# Shaping a nanobody against a Pseudomonas NIPSNAP family protein

The target is a NIPSNAP family protein from Pseudomonas, possibly one domain of it.

Target sequence: MITCHVRYAIDPYQLPAFESYSRQWIGVVTRMGGQHHGYFLPAEGANNIAYCLFSFANLAEYERYRKESELDEECIRLVAEATQQRFILSYERTFLRPVLD

Starting nanobody: QVKLEESGGGLVQAGRSLRLSCAASEHISSRTLMGWFRQAPGKERESVAVIALRNGRTSYADSVKGRFTISRDNAKKTLYLQMNSLKPEDTAVYYCAAFKFWGVEIYSWGQGTQVTVSS

Predicted starting complex, target first:
Amino acid sequence: MITCHVRYAIDPYQLPAFESYSRQWIGVVTRMGGQHHGYFLPAEGANNIAYCLFSFANLAEYERYRKESELDEECIRLVAEATQQRFILSYERTFLRPVLD
Amino acid sequence: QVKLEESGGGLVQAGRSLRLSCAASEHISSRTLMGWFRQAPGKERESVAVIALRNGRTSYADSVKGRFTISRDNAKKTLYLQMNSLKPEDTAVYYCAAFKFWGVEIYSWGQGTQVTVSS
Repeated sequence: MITCHVRYAIDPYQLPAFESYSRQWIGVVTRMGGQHHGYFLPAEGANNIAYCLFSFANLAEYERYRKESELDEECIRLVAEATQQRFILSYERTFLRPVLD
Repeated sequence: QVKLEESGGGLVQAGRSLRLSCAASEHISSRTLMGWFRQAPGKERESVAVIALRNGRTSYADSVKGRFTISRDNAKKTLYLQMNSLKPEDTAVYYCAAFKFWGVEIYSWGQGTQVTVSS
């Protein structure tokens, strides 16, 4: 199993938009065969940093998910909206081996 | 630097059709999304229709599904929006844009073209 960790720098004035985007991407990852562990939005401390964690069986399955996303109508809409609204300023992606038990 | 120019806007009666064009100043990579966005007075800009240049996949806002069709002529470097069965609610400035799927950057916006739909 491989876990994708994403650290987002977000626009703190657009947290509701990022939250809506996050809820929809949880659904995308799940229906494409991934296990989503959640989005984590600012609560205390920095007001502009959010995290996301999700897993696939291996990197090949993660790459399949990426390619399927480019063909998916919902994903295309989500990307168009996020790009137009600019609530994601930057991100950092890291692949990790999970220890869950 | 890619420049986008919209055309084909105007005043039209409800129920009629318009075709918008967006001309690109140079070739746009096949790894790009292109789309039409609109902004009505006092409202936020919203996505109308998007096409992935690599494979021709499209996405439409629910409010325009079945009425609007996005298409592209690669040879002419032109994006089209066919707008049928126009409604007064479609009144807005329409913008063309090009952007990446995996990224946070829009390459370019057009200047916009006004569409006004009268009762």

The site is largely helical. It mixes the target's nonpolar L71, I76, V79 and A80 with its polar E70, E73, T83 and Q84, and extends to I88 in a loop and Y91 on a strand. The starting binder meets it with two antigen-binding loops, CDR2 and CDR3, and several framework residues.

All structures and outcomes here come from computation, not experiment. Numbering runs sequentially along each chain rather than by an antibody scheme, and residues below belong to the binder unless marked as the target's. Each mutant is compared with the parent sequence, the best design so far.

## F101I

Problem: Indicate whether F101I raises, lowers, or preserves predicted binding.

Solution: Lowers it. In CDR3, F101 rests against target S69, E70, C75, I76 and V79. With isoleucine, the binder cannot be placed reliably. Both side chains are hydrophobic, so the ring's size or flatness probably matters.

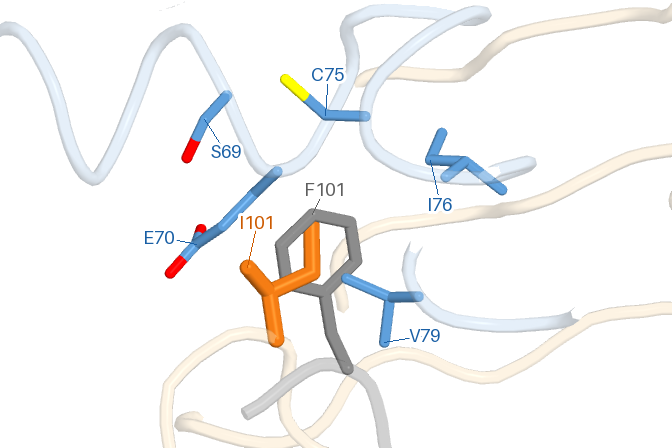
F101I is shown with the old side chain in gray, the new in orange, and target S69, E70, C75, I76 and V79 in blue. Throughout, dashed lines are the polar contacts of just the one model drawn; the text counts only contacts that most of the models share.

## F101R

Problem: Would the F101R mutant be a stronger or a weaker candidate for binding?

Solution: Much weaker, by prediction, with no dependable docking. Arginine likely pays heavily for burying its charge where the ring meets target C75, I76 and V79, despite the target's acidic E70 nearby.

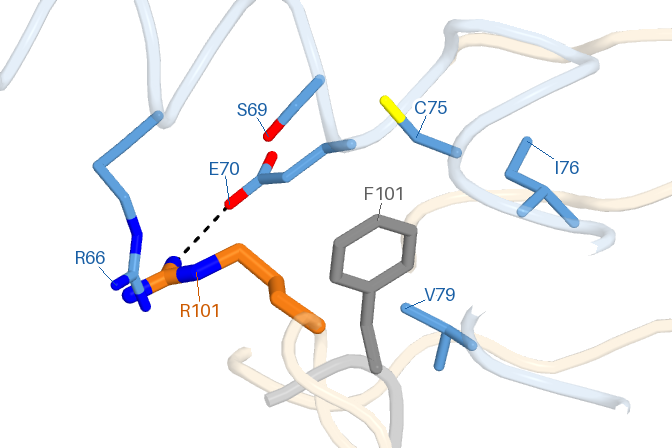
F101R is shown with target R66, S69, E70, C75, I76 and V79.

## R57K/S59Q/F101L

Problem: Does R57K/S59Q/F101L compromise recognition of the target?

Solution: Yes, predicted recognition is compromised. In the parent's CDR2, R57 touches target L71, while S59 hydrogen-bonds to the backbone of target E73. The mutant alters both and removes the F101 ring. Its placement is uncertain, and blame cannot be divided.

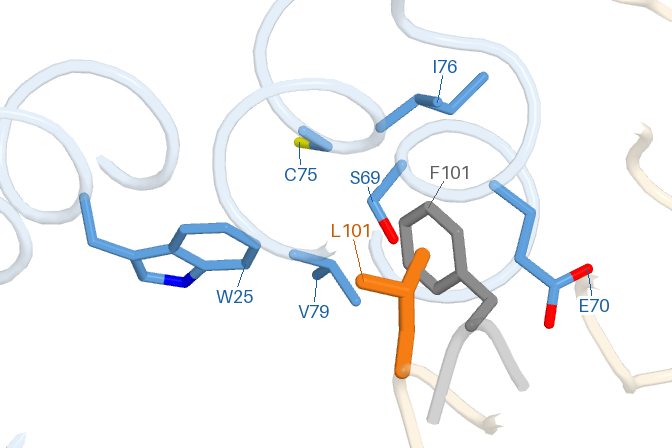
F101L is shown with target W25, S69, E70, C75, I76 and V79.

## V50L/R57S/F101Y

Problem: Up, down, or flat: binding after V50L/R57S/F101Y?

Solution: Down in the model, which finds no convincing fit. Leucine may crowd target I76, which V50 in CDR2 already touches, and serine may fall short of target L71. Tyrosine keeps the ring but brings a hydroxyl to a partly nonpolar patch.

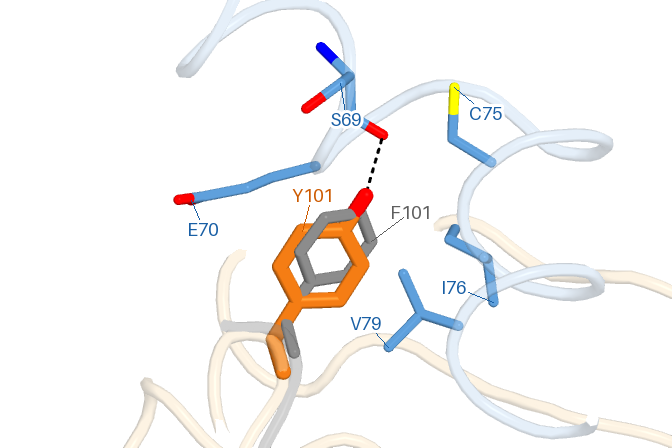
F101Y is shown with target S69, E70, C75, I76 and V79.

## N55M

Problem: Indicate whether N55M raises, lowers, or preserves predicted binding.

Solution: Raises it. Both residues at this CDR2 position lie against target L71, and nonpolar methionine plausibly suits leucine better. Elsewhere, L33 gains contact with target V79, while S59 loses its hydrogen bond and packing with target E73. N55M enters the parent sequence.

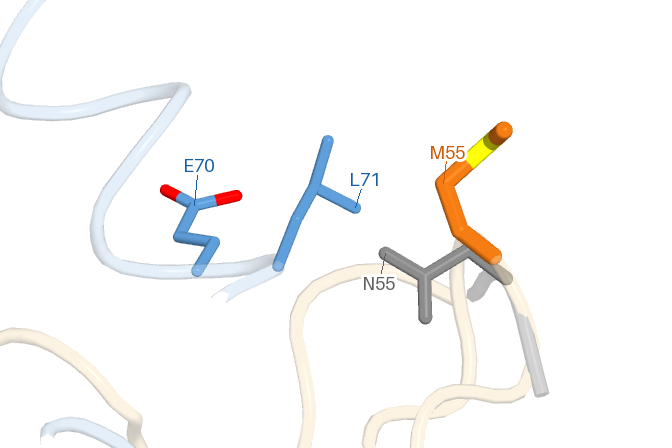
N55M is shown with target E70 and L71.

## R54K/F101L/G103L

Problem: Would R54K/F101L/G103L make a stronger or a weaker candidate?

Solution: A much weaker one, the prediction suggests, without a settled pose. The changes alter the salt bridge from CDR2's R54 to target E70, remove the F101 ring, and add bulk where G103 only grazes target T83 and Y91. Losing glycine's flexibility may also strain CDR3.

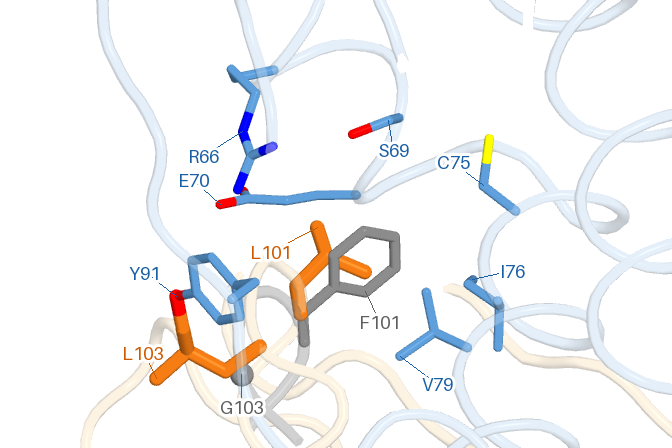
F101L and G103L are shown with target residues including E70, I76, V79 and Y91.

## A52V/M55G/V104T

Problem: Does A52V/M55G/V104T compromise recognition?

Solution: No, predicted recognition is about the same. In CDR2, glycine gives up target L71 while V52 settles against target I76, perhaps compensating. In CDR3, threonine resembles valine in shape and keeps its contacts with target I88 and Y91. These changes are not carried forward.

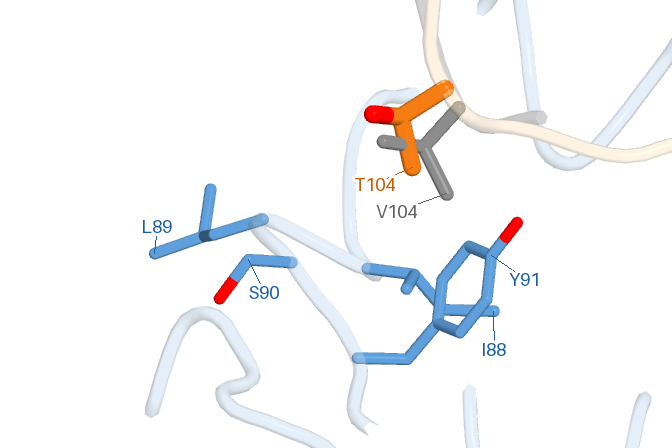
V104T is shown with target I88, L89, S90 and Y91.

## R54W/F101Y/G103Y

Problem: Up, down, or flat: predicted binding after R54W/F101Y/G103Y?

Solution: Down. W54 reaches target I76 but trades the salt bridge with target E70 for a hydrogen bond to its backbone. Y101 retains only target E70 and V79, and Y103 merely brushes target Y91. The binder shifts, taking framework F37 and R45 off target Q84. The added bulk seems to disturb the fit.

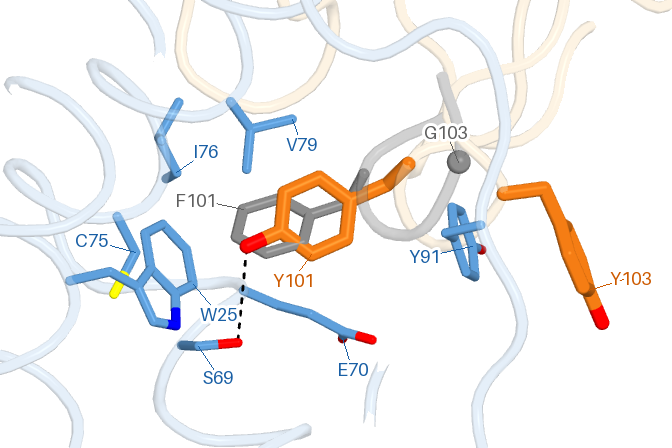
F101Y and G103Y are shown with target residues including E70, I76, V79 and Y91.

## K100H/W102L/G103Q

Problem: Indicate whether K100H/W102L/G103Q raises, lowers, or preserves predicted binding.

Solution: Lowers it sharply, leaving no trustworthy pose. In CDR3, W102 lies against target W25, R66, S69 and E70 and hydrogen-bonds to that glutamate. Leucine has neither the broad ring nor its donor. That is a likely cause, though K100 and G103, which hardly meet the target, could shape the loop.

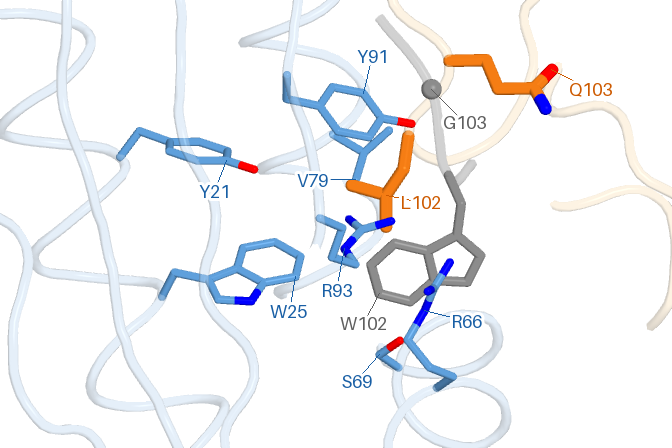
W102L and G103Q are shown with target residues including W25, R66, S69 and Y91.

## L33F/S59G/I106F

Problem: Would L33F/S59G/I106F be a stronger or a weaker candidate?

Solution: Far weaker, as modelled, and its orientation is unresolved. L33 in CDR1 meets target V79, and I106 in CDR3 meets target T83. Phenylalanines may overfill these spaces, while glycine removes the side chain that S59 sets against target I76.

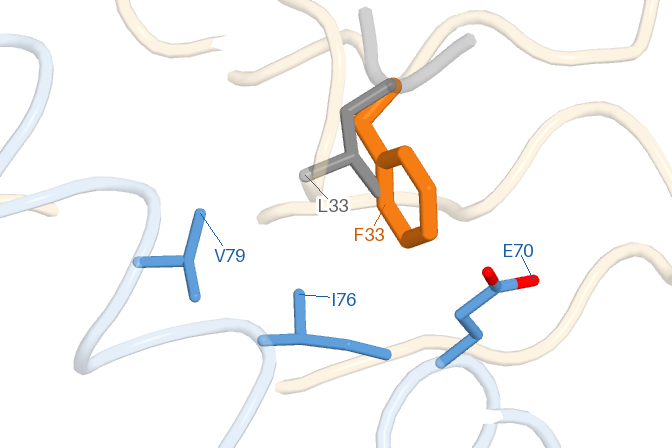
L33F is shown with target E70, I76 and V79.

## A52L/F99T/I106L

Problem: Does A52L/F99T/I106L compromise recognition?

Solution: Yes, severely in the prediction, which yields no reliable complex. F99 in CDR3 covers target V79, A80 and T83, a surface threonine is probably too small to span. Extra bulk at 52, near target E70 and I76, or altered branching at 106 could contribute.

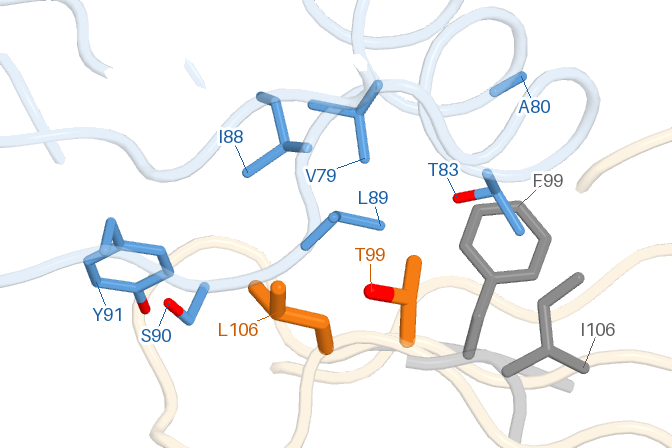
F99T and I106L are shown with target residues including V79, A80, T83 and I88.

## F101L

Problem: Up, down, or flat: computed binding after F101L alone?

Solution: Down. Leucine keeps target S69, E70 and V79 but loses target C75 and I76. The neighbours respond too: W102 switches its hydrogen bond from target E70 to target S69, and V104 leaves target Y91. Phenylalanine appears both to fill this patch and to position the loop.

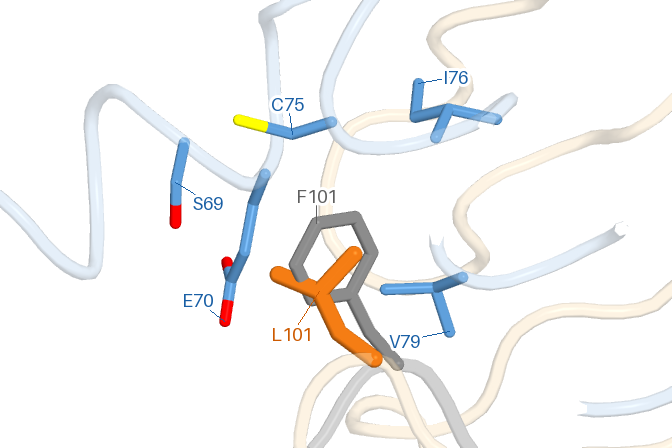
F101L is shown with target S69, E70, C75, I76 and V79.

## F99E/V104L/I106G

Problem: Indicate whether F99E/V104L/I106G raises, lowers, or preserves predicted binding.

Solution: Lowers it greatly, and no clear arrangement emerges. Glutamate would put charge against target V79 and A80, probably a poor match. Glycine also removes the side chain touching target T83, and leucine may fit target I88 and Y91 differently from valine.

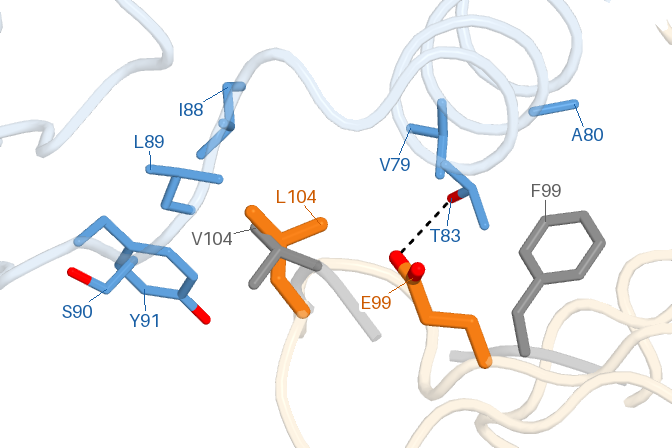
V104L and F99E are shown with target residues including V79, A80, I88 and Y91.

## R57K/F99W/F101M

Problem: Would R57K/F99W/F101M be a stronger or a weaker candidate?

Solution: Weaker, it seems from the model, with doubtful docking. Tryptophan may be oversized against target V79, A80 and T83, and methionine lacks the flat face of F101. The effect of lysine near target L71 cannot be separated from these.

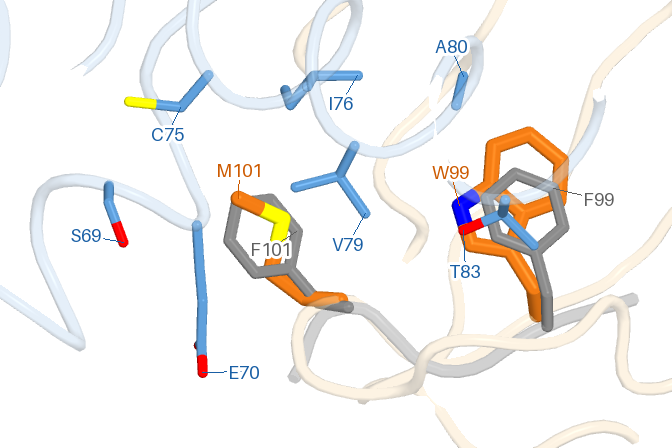
F101M and F99W are shown with target residues including C75, I76, V79, A80 and T83.

## R31K/R57D/I106P

Problem: Does R31K/R57D/I106P compromise recognition?

Solution: No, predicted recognition improves greatly. In CDR1, where R31 has no lasting contact, K31 forms a salt bridge with target E70. Position 57 moves from target L71 to target I76 and R77, whose positive charge may suit aspartate. Proline gives up target T83 and may stiffen CDR3.

The whole binder repositions: L33 gains target A80, F37 moves from target Q84 to target R86, and framework S47 hydrogen-bonds to the backbone of target Q84. No single change can be credited, and all three enter the parent sequence.

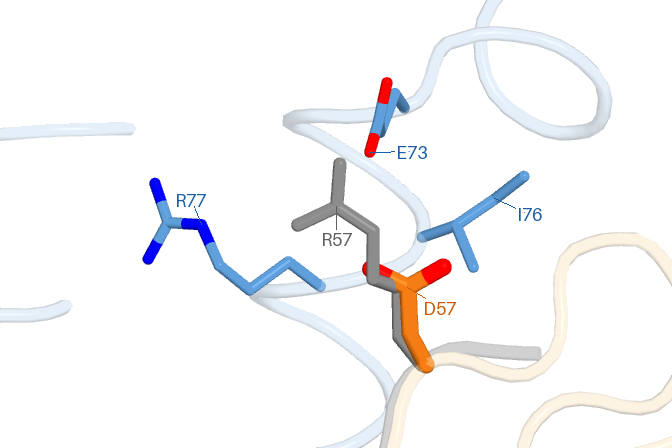
R57D is shown with target E73, I76 and R77, with the old binder laid onto the new pose.

## K100L

Problem: Up, down, or flat: predicted binding after K100L?

Solution: Far down. Neither residue at this CDR3 position steadily touches the target, so direct contacts do not explain it. Yet K31 loses its salt bridge to target E70, F37 leaves target R86, and S47 loses its bond to the backbone of target Q84. Lysine may support the pose indirectly.

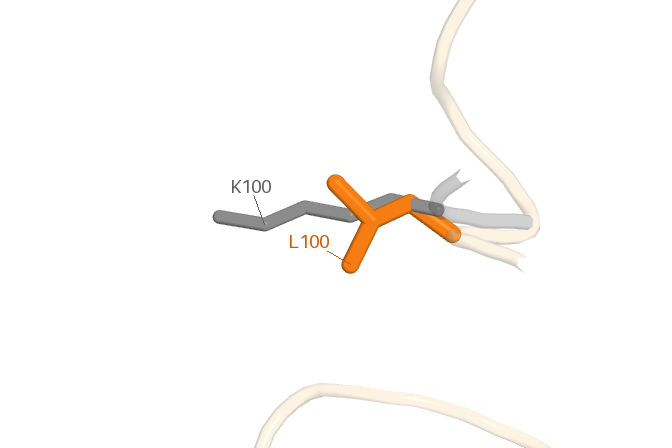
K100L is shown with no target residue close enough to draw.

## G103S

Problem: Indicate whether G103S raises, lowers, or preserves predicted binding.

Solution: Roughly preserves it. Neither glycine nor serine holds a contact with the target in this pose, and the loop apparently has room for a small side chain. The parent sequence keeps glycine.

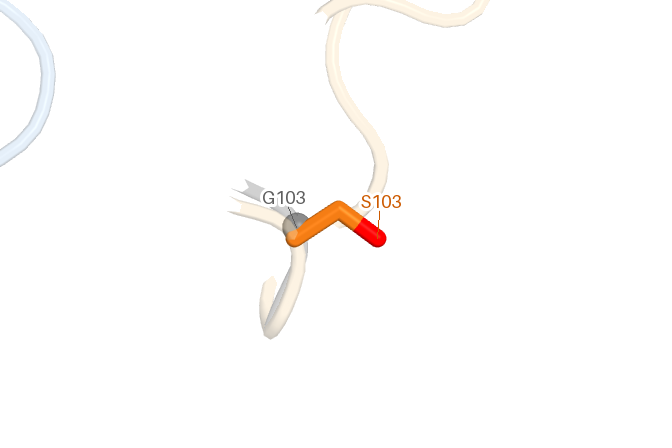
G103S is shown with no target residue close enough to draw.

## K31N/M55N/G103S

Problem: Would K31N/M55N/G103S be a stronger or a weaker candidate?

Solution: Stronger, by prediction. N31 replaces the salt bridge to target E70 with a hydrogen bond. M55 now lies against target E73 and I76, and restoring asparagine keeps only the isoleucine. S103 stays clear of the target, and D57 loosens from target I76.

These contacts do not readily explain the gain, although methionine's earlier advantage may have depended on target L71. All three changes enter the parent sequence.

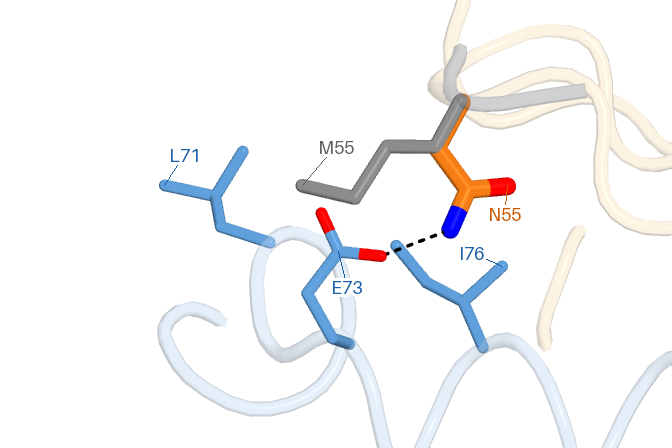
M55N is shown with target L71, E73 and I76.

## T32S/D57K/V104T

Problem: Does T32S/D57K/V104T compromise recognition?

Solution: Yes, predicted recognition suffers badly. V104 touches target I88, L89 and Y91 and makes a backbone hydrogen bond to target R86, whereas threonine retains only the tyrosine. The binder shifts, N31 loses target E70, and L33 leaves target V79 and A80.

Position 32 in CDR1 has no steady contact either way, and position 57 only skims the target, though reversing its charge near target R77 may matter. V104T is tolerated alongside A52V/M55G in the earlier pose, so any cost it carries probably depends on context. The parent sequence stands.

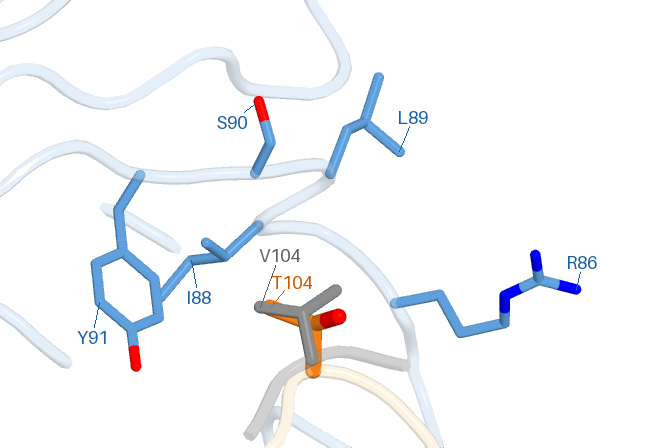
V104T is shown with target R86, I88, L89, S90 and Y91.

## R31N/R57D/G103S/I106P

The best design overall carries these four net changes. It has a confidently modelled interface and is predicted to bind far better than the start.

Final sequence: QVKLEESGGGLVQAGRSLRLSCAASEHISSNTLMGWFRQAPGKERESVAVIALRNGDTSYADSVKGRFTISRDNAKKTLYLQMNSLKPEDTAVYYCAAFKFWSVEPYSWGQGTQVTVSS

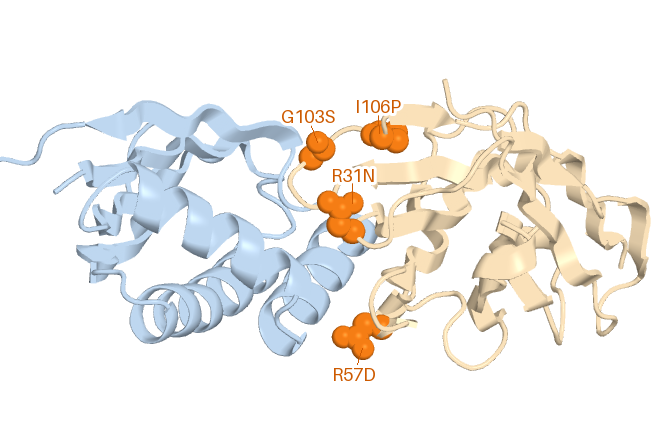
The whole final complex is shown with the target in pale blue, the binder in pale orange, and side chains that differ from the start as orange spheres.

## What this target wants from a binder

The predictions favor an aromatic CDR3 core. F101, against target S69, E70, C75, I76 and V79, has the clearest support, since isoleucine, leucine and arginine each do worse alone. W102 contacts target W25, R66 and S69 and hydrogen-bonds to target E70 and Y91, while F99 covers target T83 and R86. The case for those two rings rests on combined changes, as does that for a compact valine at 104 against target I88, L89 and Y91.

Around this core, the favored design offers a hydrogen-bond donor at 31 for target E70, modest aliphatic residues at 33 and 50 for the helix around target A80, and serines at 47 and 59 for target Q84. F37 meets target R86, R54 and N55 lie against target I76, and D57 sits near target R77. Aspartate at 57 and proline at 106 are favored only as part of a group.

The predictions argue against replacing the core rings, burying charge at 99 or 101, or adding bulk at 103, though bulk there is only seen alongside other changes. They also favor keeping K100, which shows that a residue can matter without steadily touching the target.